The target was a GNAT family N-acetyltransferase from Limosilactobacillus fermentum.

Target sequence: MLEESFNDLFIGAFDDDGTLLGAGILTKGEDPDYPSEAWKIPATDDQIAILHLLAVGPAARGKGVASGLLAQLKQVAKEVGAIVIHLDVIDGTPPADALYQKNGYQLAKRVVIDYEDVGRQEANLYELKL

Starting binder, a 91-residue minibinder: GFTEEEKRRVKELVEELKRRFGVEAVAYDRYGYLKIKAPPGVDVEKNPEALEVAKKLVKIVYKDTTVYFLVNGKFYKPTDEEIVRASLQLQ

Predicted starting complex, target first:
């Protein structure tokens, strides 16, 4: 099963043929690019996990792969001691907002994040109480 | 973080993949995962020499990352070769 210690965690979901259906990363601690005042659920750095849903392929569309990955990542976040998951949805990625809302995430704040690699992006910050 | 020696070793392994085996690009994005782009006709997985270089690369990149694969609802820990396969499929 999953390890006790909490490093960055990469999870890839595959079909029986070895084709990648989706992937996510769970990291420990707050993202320094997220404004601290955005969040509704009080948490310290060591209580926060950040979720990055990396890919859900076209072959996986309509099969619940994304929701399944979110459920597994939620369980892992609990097991490593987080009390909240934070994530962002950058503009231009629908239906990502709908996916997170369907899976219990709540909009904390709409912000502008200035990413080093891609510059200024408007984003919705979501949180999930664990 | 990576030490300066690890950064130098990663650069060497990436250059070797490109120069010797025709890999088009290798990226390590801000989320800390590896993408390997191989053009049509380049098969890293079926070339033992290319695969060995790629495995060395994933071992460094994921030294502080716990990697699991999920297949049919079950988690398992992949081999370095399986992680290479995933890196070839990430966008």
């Amino acid at each position: 099963m999953l390890e006790e210690s909490f490093n960055d965690l990469f999870i890839g979901a595959f079909d029986d043929d070895g084709t990648l259906l989706g992937a996510g990363i769970l990291t420990k601690g707050e993202d320094p690019d997220y404004p601290s005042e955005a969040w509704k659920i009080p948490a310290t750095d060591d209580q926060i996990a950040i979720l990055h849903l990396l890919a859900v392929g076209p072959a996986a569309r309509g099969k619940g792969v994304a929701s399944g990955l979110l459920a597994q990542l939620k369980q892992v976040a609990k097991e490593v001691g987080a009390i909240v998951i934070h994530l962002d949805v950058i503009d231009g990625t629908p239906p990502a907002d709908a996916l997170y809302q369907k899976n219990g995430y709540q909009l904390a704040k709409r912000v502008v994040i200035d990413y080093e690699d891609v510059g200024r992006q408007e984003a919705n910050l979501y949180e999930l109480k664990l | 973080g990576f030490t300066e020696e690890e950064k130098r070793r990663v650069k060497e392994l990436v250059e070797e993949l490109k120069r010797r085996f025709g890999v088009e690009a290798v990226a390590y994005d801000r989320y800390g995962y590896l993408k390997i782009k191989a053009p049509p006709g380049v098969d890293v997985e079926k070339n033992p020499e290319a695969l060995e270089v790629a495995k060395k690369l994933v071992k460094i990149v994921y030294k502080d990352t716990t990697v699991y694969f999920l297949v049919n609802g079950k988690f398992y820990k992949p081999t370095d070769e399986e992680i290479v396969r995933a890196s070839l499929q990430l966008q």

Every structure here was modelled, and every statement about binding is a prediction drawn from a computed interface rather than a measurement.

On the matter of R30N, predicted binding improved greatly over the starting design. The binder's Arg30, in a loop, had rested against the target's Tyr115, whereas the shorter, neutral asparagine found no lasting partner. Elsewhere, binder residues Tyr62 and Thr65 came to lie against the target's Phe10. The benefit may therefore have come from how the binder settled as a whole. This variant became the running best.

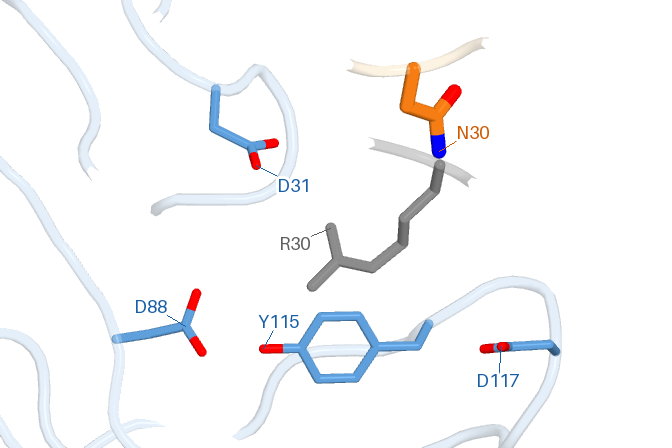
R30N near the target's Asp31, Asp88, Tyr115 and Asp117, with the old side chain in gray, the new one in orange and target residues in blue. Each close-up shows one of several predicted models, with close polar atoms joined by dashes; the text goes by what most predictions agree on, which may be fewer bonds.

Together, Y31H and F69H rendered the binder far less sticky toward the target in the model. The binder's loop residue Tyr31 had leaned on the target's Ile25 and His52, and its Phe69, in the third strand, on the target's Phe14. With smaller, more polar histidines at both positions, no reliable bound arrangement emerged. Neither substitution could be blamed separately, and both were dropped.

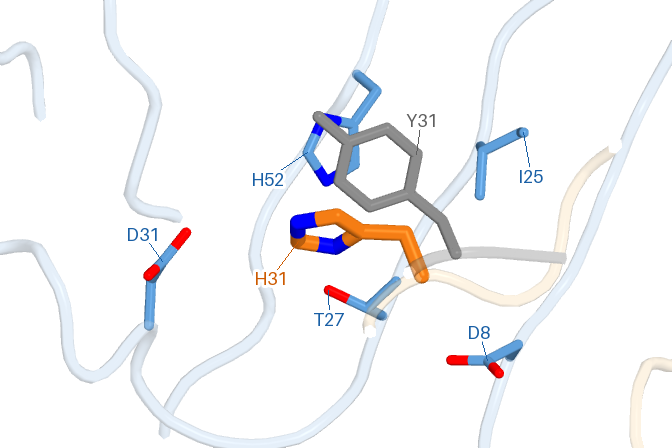
Y31H with the target's Asp8, Ile25, Thr27, Asp31 and His52.

F69V rendered the binder, by prediction, far less potent at binding than the running best. Again the complex could not be modelled with confidence. Valine is hydrophobic and suits a strand, but it probably lacked the reach to cover the target's Phe14 as phenylalanine had. Phe69 stayed.

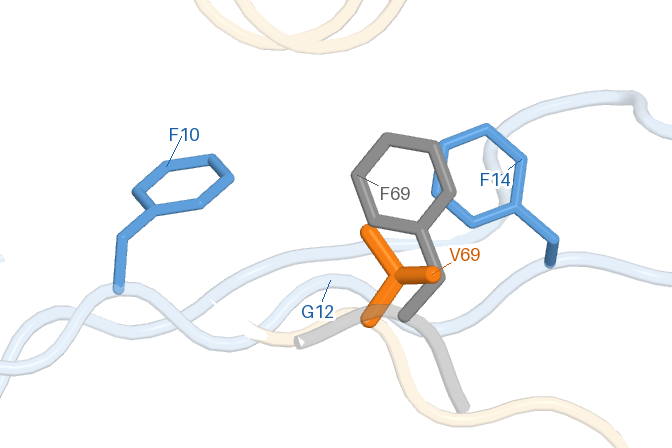
F69V with the target's Phe10, Gly12 and Phe14.

The V67E variant showed sharply reduced predicted binding. Like the valine it replaced in the third strand, the glutamate touched the target's Phe10, but the binder's Tyr33 lost its hold on that ring. A carboxylate is costly to remove from water, and this one likely disturbed the nonpolar cluster around Phe10. The valine was kept.

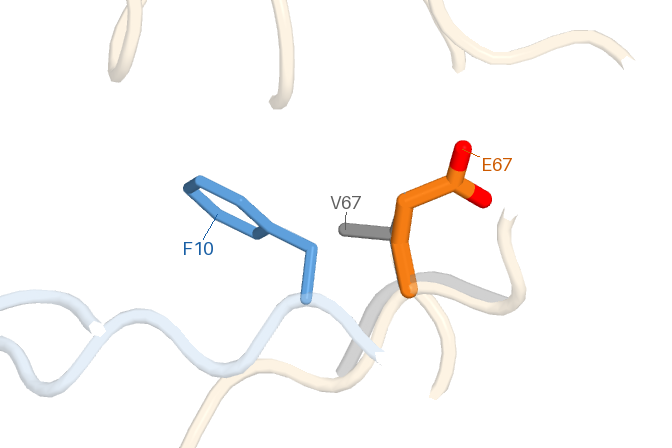
V67E beside the target's Phe10.

The Y33F variant's predicted affinity for the target was maintained. In the binder's second strand, phenylalanine lay against the target's Phe10, Ile25 and Leu54 just as tyrosine had. The ring apparently did the work, with little help from the hydroxyl. With nothing gained, Tyr33 remained.

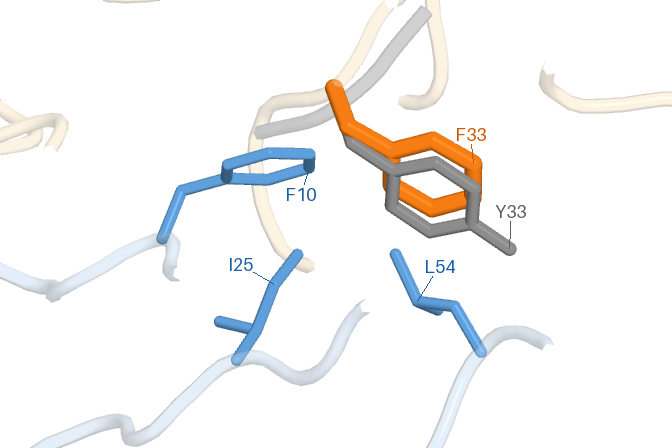
Y33F among the target's Phe10, Ile25 and Leu54.

Let's talk about F75Y. It helped predicted binding. Phe75, in the binder's fourth strand, had pressed against the target's Ile11 and Gln72. Tyrosine kept the Ile11 contact and formed a hydrogen bond to Gln72. A ring with a polar tip seemed well matched to a spot where a hydrophobic side chain neighbored an amide. This variant became the running best, carrying Asn30 and Tyr75.

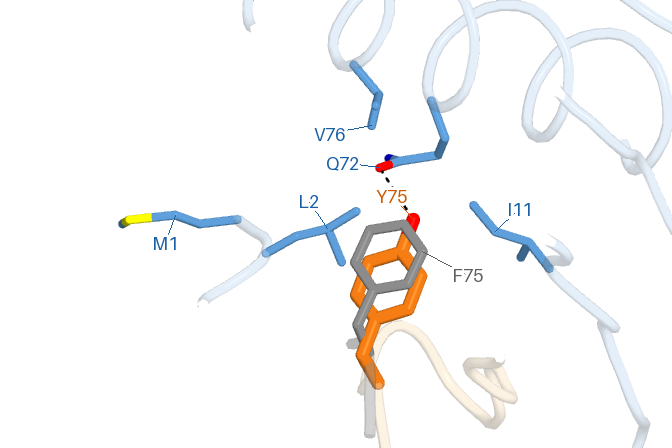
F75Y with the target's Met1, Leu2, Ile11, Gln72 and Val76.

As for P48E, predicted binding was essentially unaffected. Neither proline nor glutamate at this position in the binder's second helix made a sustained contact with the target, so the new charge had no evident partner. It was not adopted.

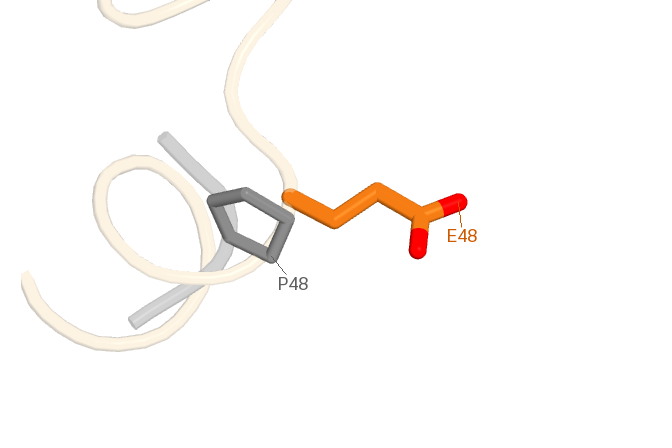
P48E, with no target residue close enough to be drawn.

F69K and V71L together made the modelled binder less sticky toward the target. Lys69 still reached the target's Phe14, though a flexible, charged chain is probably a poorer partner for it than another ring. Further along the same binder strand, Val71 had only grazed the target's Phe14, Asp15 and Asp16, while leucine settled against Asp15. The earlier valine result made position 69 the likelier cause, but this pair could not establish that. Both were discarded.

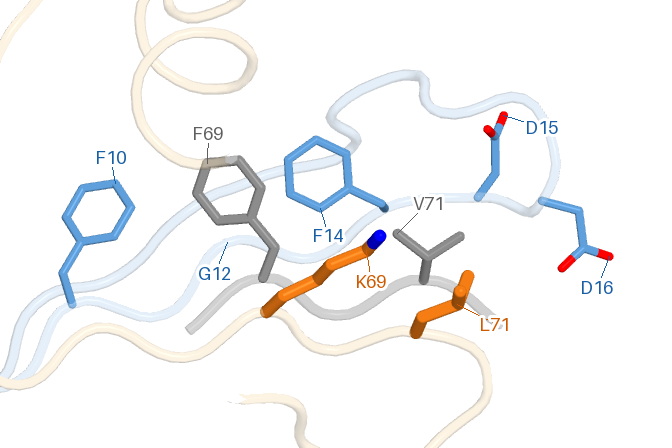
F69K and V71L with the target's Phe10, Gly12, Phe14, Asp15 and Asp16.

T65K left the binder about as potent at binding as the running best, according to the prediction. The binder's loop residue Thr65 had touched the target's Asp8, Leu9 and Phe10. Lysine added a salt bridge to Asp8 but gave up Leu9, and the binder's Tyr31 slipped off the target's Ile25. Those changes may have cancelled, and exposed salt bridges often contribute little. Thr65 stayed in the running best.

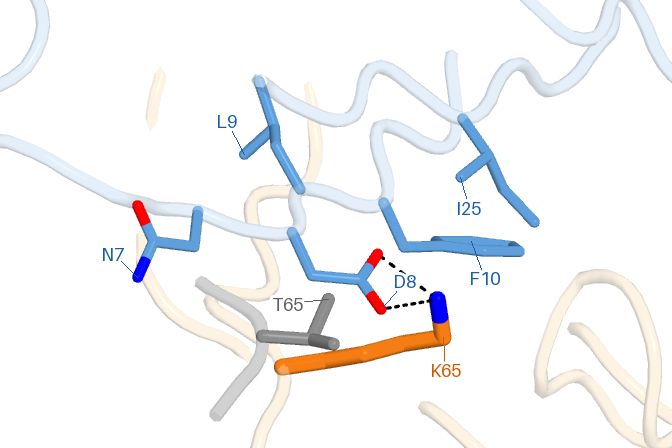
T65K with the target's Asn7, Asp8, Leu9, Phe10 and Ile25.

The S87D variant showed greatly reduced binding in the model. Ser87, in the binder's third helix, had no regular target contact, and aspartate merely brushed the target's Phe10. Yet the binder's Tyr62 lost Phe10, its Gln89 lost the target's Thr19, and its Tyr33 shifted from the target's Leu54 to Leu53. As with V67E, a negative charge near Phe10 appeared to unsettle the surrounding packing. The serine was retained.

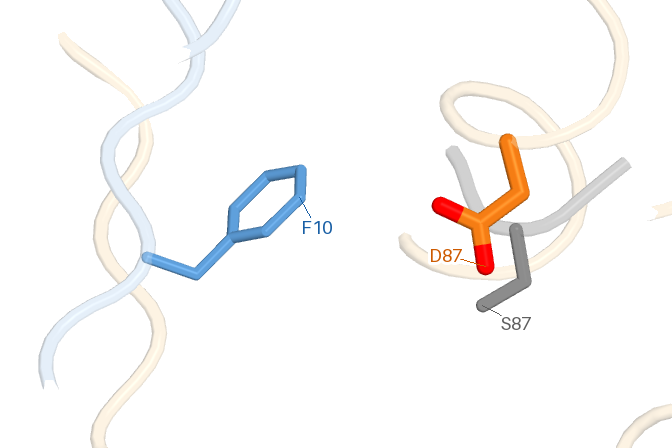
S87D near the target's Phe10.

With T65K and V71K combined, predicted affinity was maintained. The binder's Lys65 formed its salt bridge with the target's Asp8, this time keeping both Leu9 and Phe10. Its Lys71 lay against the target's Asp16, where valine had made only glancing contact, but formed no salt bridge. Placing positive charges beside these acids brought no net benefit, and the pair was set aside.

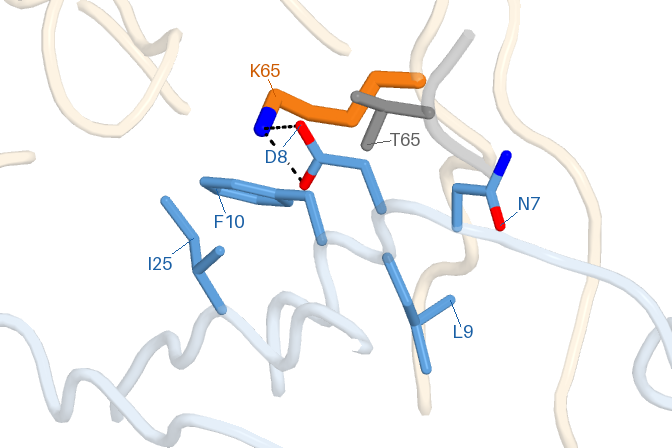
T65K with the target's Asn7, Asp8, Leu9, Phe10 and Ile25.

Let's turn to T66V. It made no appreciable difference to predicted binding. Thr66, in the binder's third strand, had formed backbone hydrogen bonds with the target's Asp8 and Phe10 and touched Leu9. The similarly shaped valine preserved all of this and also met the target's Glu4 and Phe6. The backbone pairing, available to either residue, was presumably what mattered. Thr66 stayed.

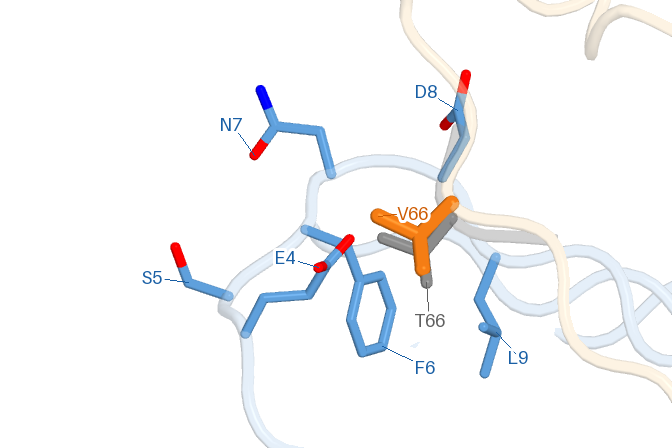
T66V with the target's Glu4, Ser5, Phe6, Asn7, Asp8 and Leu9.

On the matter of R85K, computed binding was about the same. In the binder's third helix, arginine had scarcely reached the target's Gly18. Lysine sat more firmly against it, while the binder's Tyr68 lost the target's Leu2. This exchange of positive side chains seemed peripheral and was not carried forward.

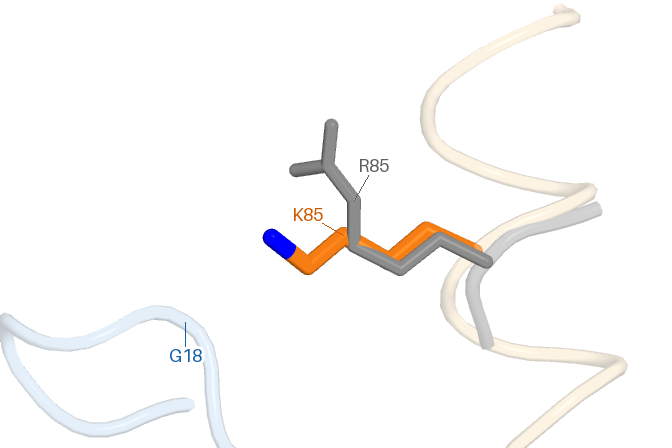
R85K beside the target's Gly18.

N30R and A86M together rendered the binder less sticky in the prediction. The restored Arg30, like the asparagine, held no steady contact. In the binder's third helix, Ala86 had fitted against the target's Phe14, and the longer methionine reached Phe10 as well, while binder residues Tyr62 and Thr65 lost Phe10. Methionine may have crowded them out, but R30N had brought those same contacts, so its reversal was an equally plausible cause. Neither was kept.

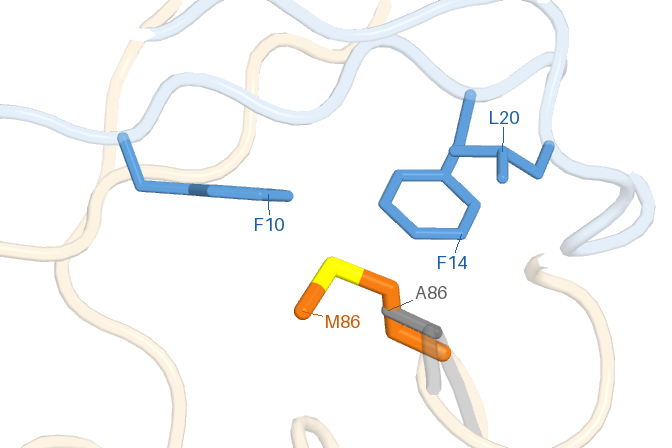
A86M with the target's Phe10, Phe14 and Leu20.

N30R paired with T65K made the binder, by prediction, more potent at binding than the running best. Where Asn30 had been unengaged, Arg30 now formed salt bridges with the target's Asp31 and Asp33 and rested on Tyr115. Lys65 added the Asp8 salt bridge to the contacts threonine had made. The binder's Phe69 gained the target's Gly12, and its Gln91 formed a backbone hydrogen bond with the target's Ala55, although binder residues Tyr31 and Leu90 lost Ile25 and Phe10 on the target, respectively.

T65K alone had been neutral, and removing Arg30 had once helped greatly, so the gain seemed to depend on the combination, perhaps through a fit that let arginine reach the acids. This variant became the running best, with Tyr75 retained.

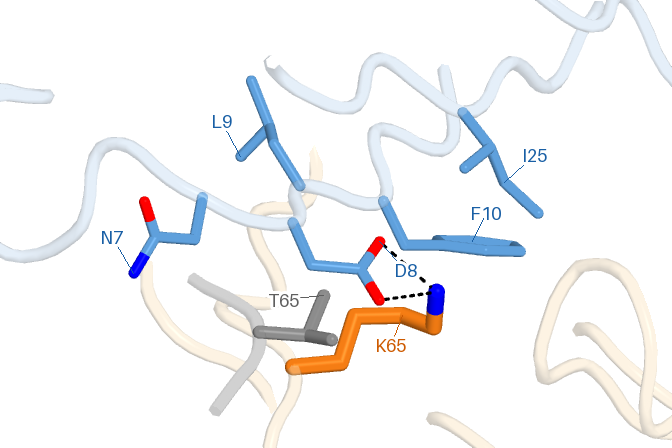
T65K with the target's Asn7, Asp8, Leu9, Phe10 and Ile25.

The variant with Y75L and K77R showed reduced predicted binding. The binder's Tyr75 had covered the target's Met1, Leu2 and Ile11 and hydrogen-bonded to Gln72, and leucine kept only Ile11. The binder's loop residue Lys77 had formed a salt bridge with the target's Glu4, which arginine did not reproduce despite its like charge. Elsewhere, binder residues Tyr68 and Leu70 gained the target's Leu9 and Gln72, but the Tyr68, Phe69 and Gln91 links to the target's Leu2, Gly12 and Ala55 were lost. Either substitution could have contributed, and both were dropped.

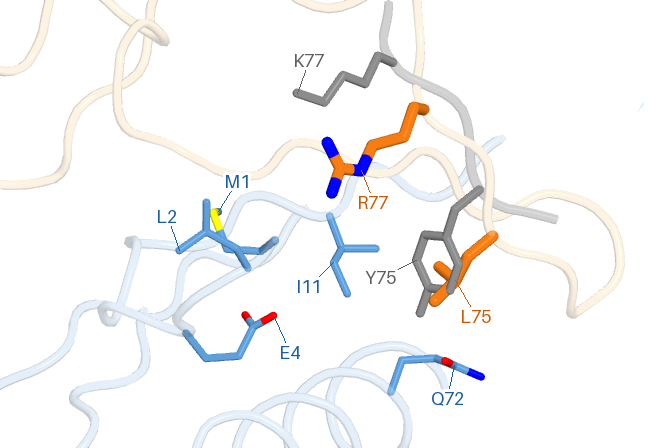
Y75L and K77R with the target's Met1, Leu2, Glu4, Ile11 and Gln72.

The best design overall came from the N30R and T65K variant. With position 30 back to arginine, it differed from the start only by T65K and F75Y, yet its predicted binding was far better and its interface was modelled with confidence.

Final sequence: GFTEEEKRRVKELVEELKRRFGVEAVAYDRYGYLKIKAPPGVDVEKNPEALEVAKKLVKIVYKDKTVYFLVNGKYYKPTDEEIVRASLQLQ

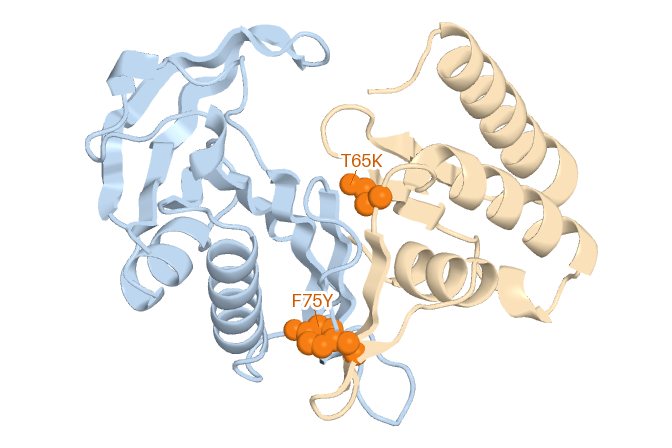
The final complex, with the target in pale blue, the binder in pale orange and the side chains that differ from the start as orange spheres.

Taken together, the predictions favored a binder that paired its strand with the target's, through backbone hydrogen bonds from binder positions 66, 68 and 70 to the target's Asp8, Phe10, Gly12 and Phe14. Around that pairing, they favored nonpolar cover for the target's two phenylalanines: binder Val67, Tyr62 and either aromatic ring at 33 against Phe10, and binder Phe69 and Ala86 against Phe14. Tyrosine was preferred at binder position 75, with its ring on the target's Ile11 and its hydroxyl toward Gln72.

At the edges, the favored design set Lys65, Lys77 and Arg30 against the target's acids, though the value of Arg30 and Lys65 depended on context. Binder positions 48, 66 and 85 tolerated the replacements tried. The predictions argued against negative charge near the target's Phe10, at binder positions 67 or 87, and against giving up the phenylalanine at 69. Less certainly, since these changes came in pairs, they also discouraged replacing the binder's Tyr31, Tyr75 or Lys77, or enlarging its Ala86.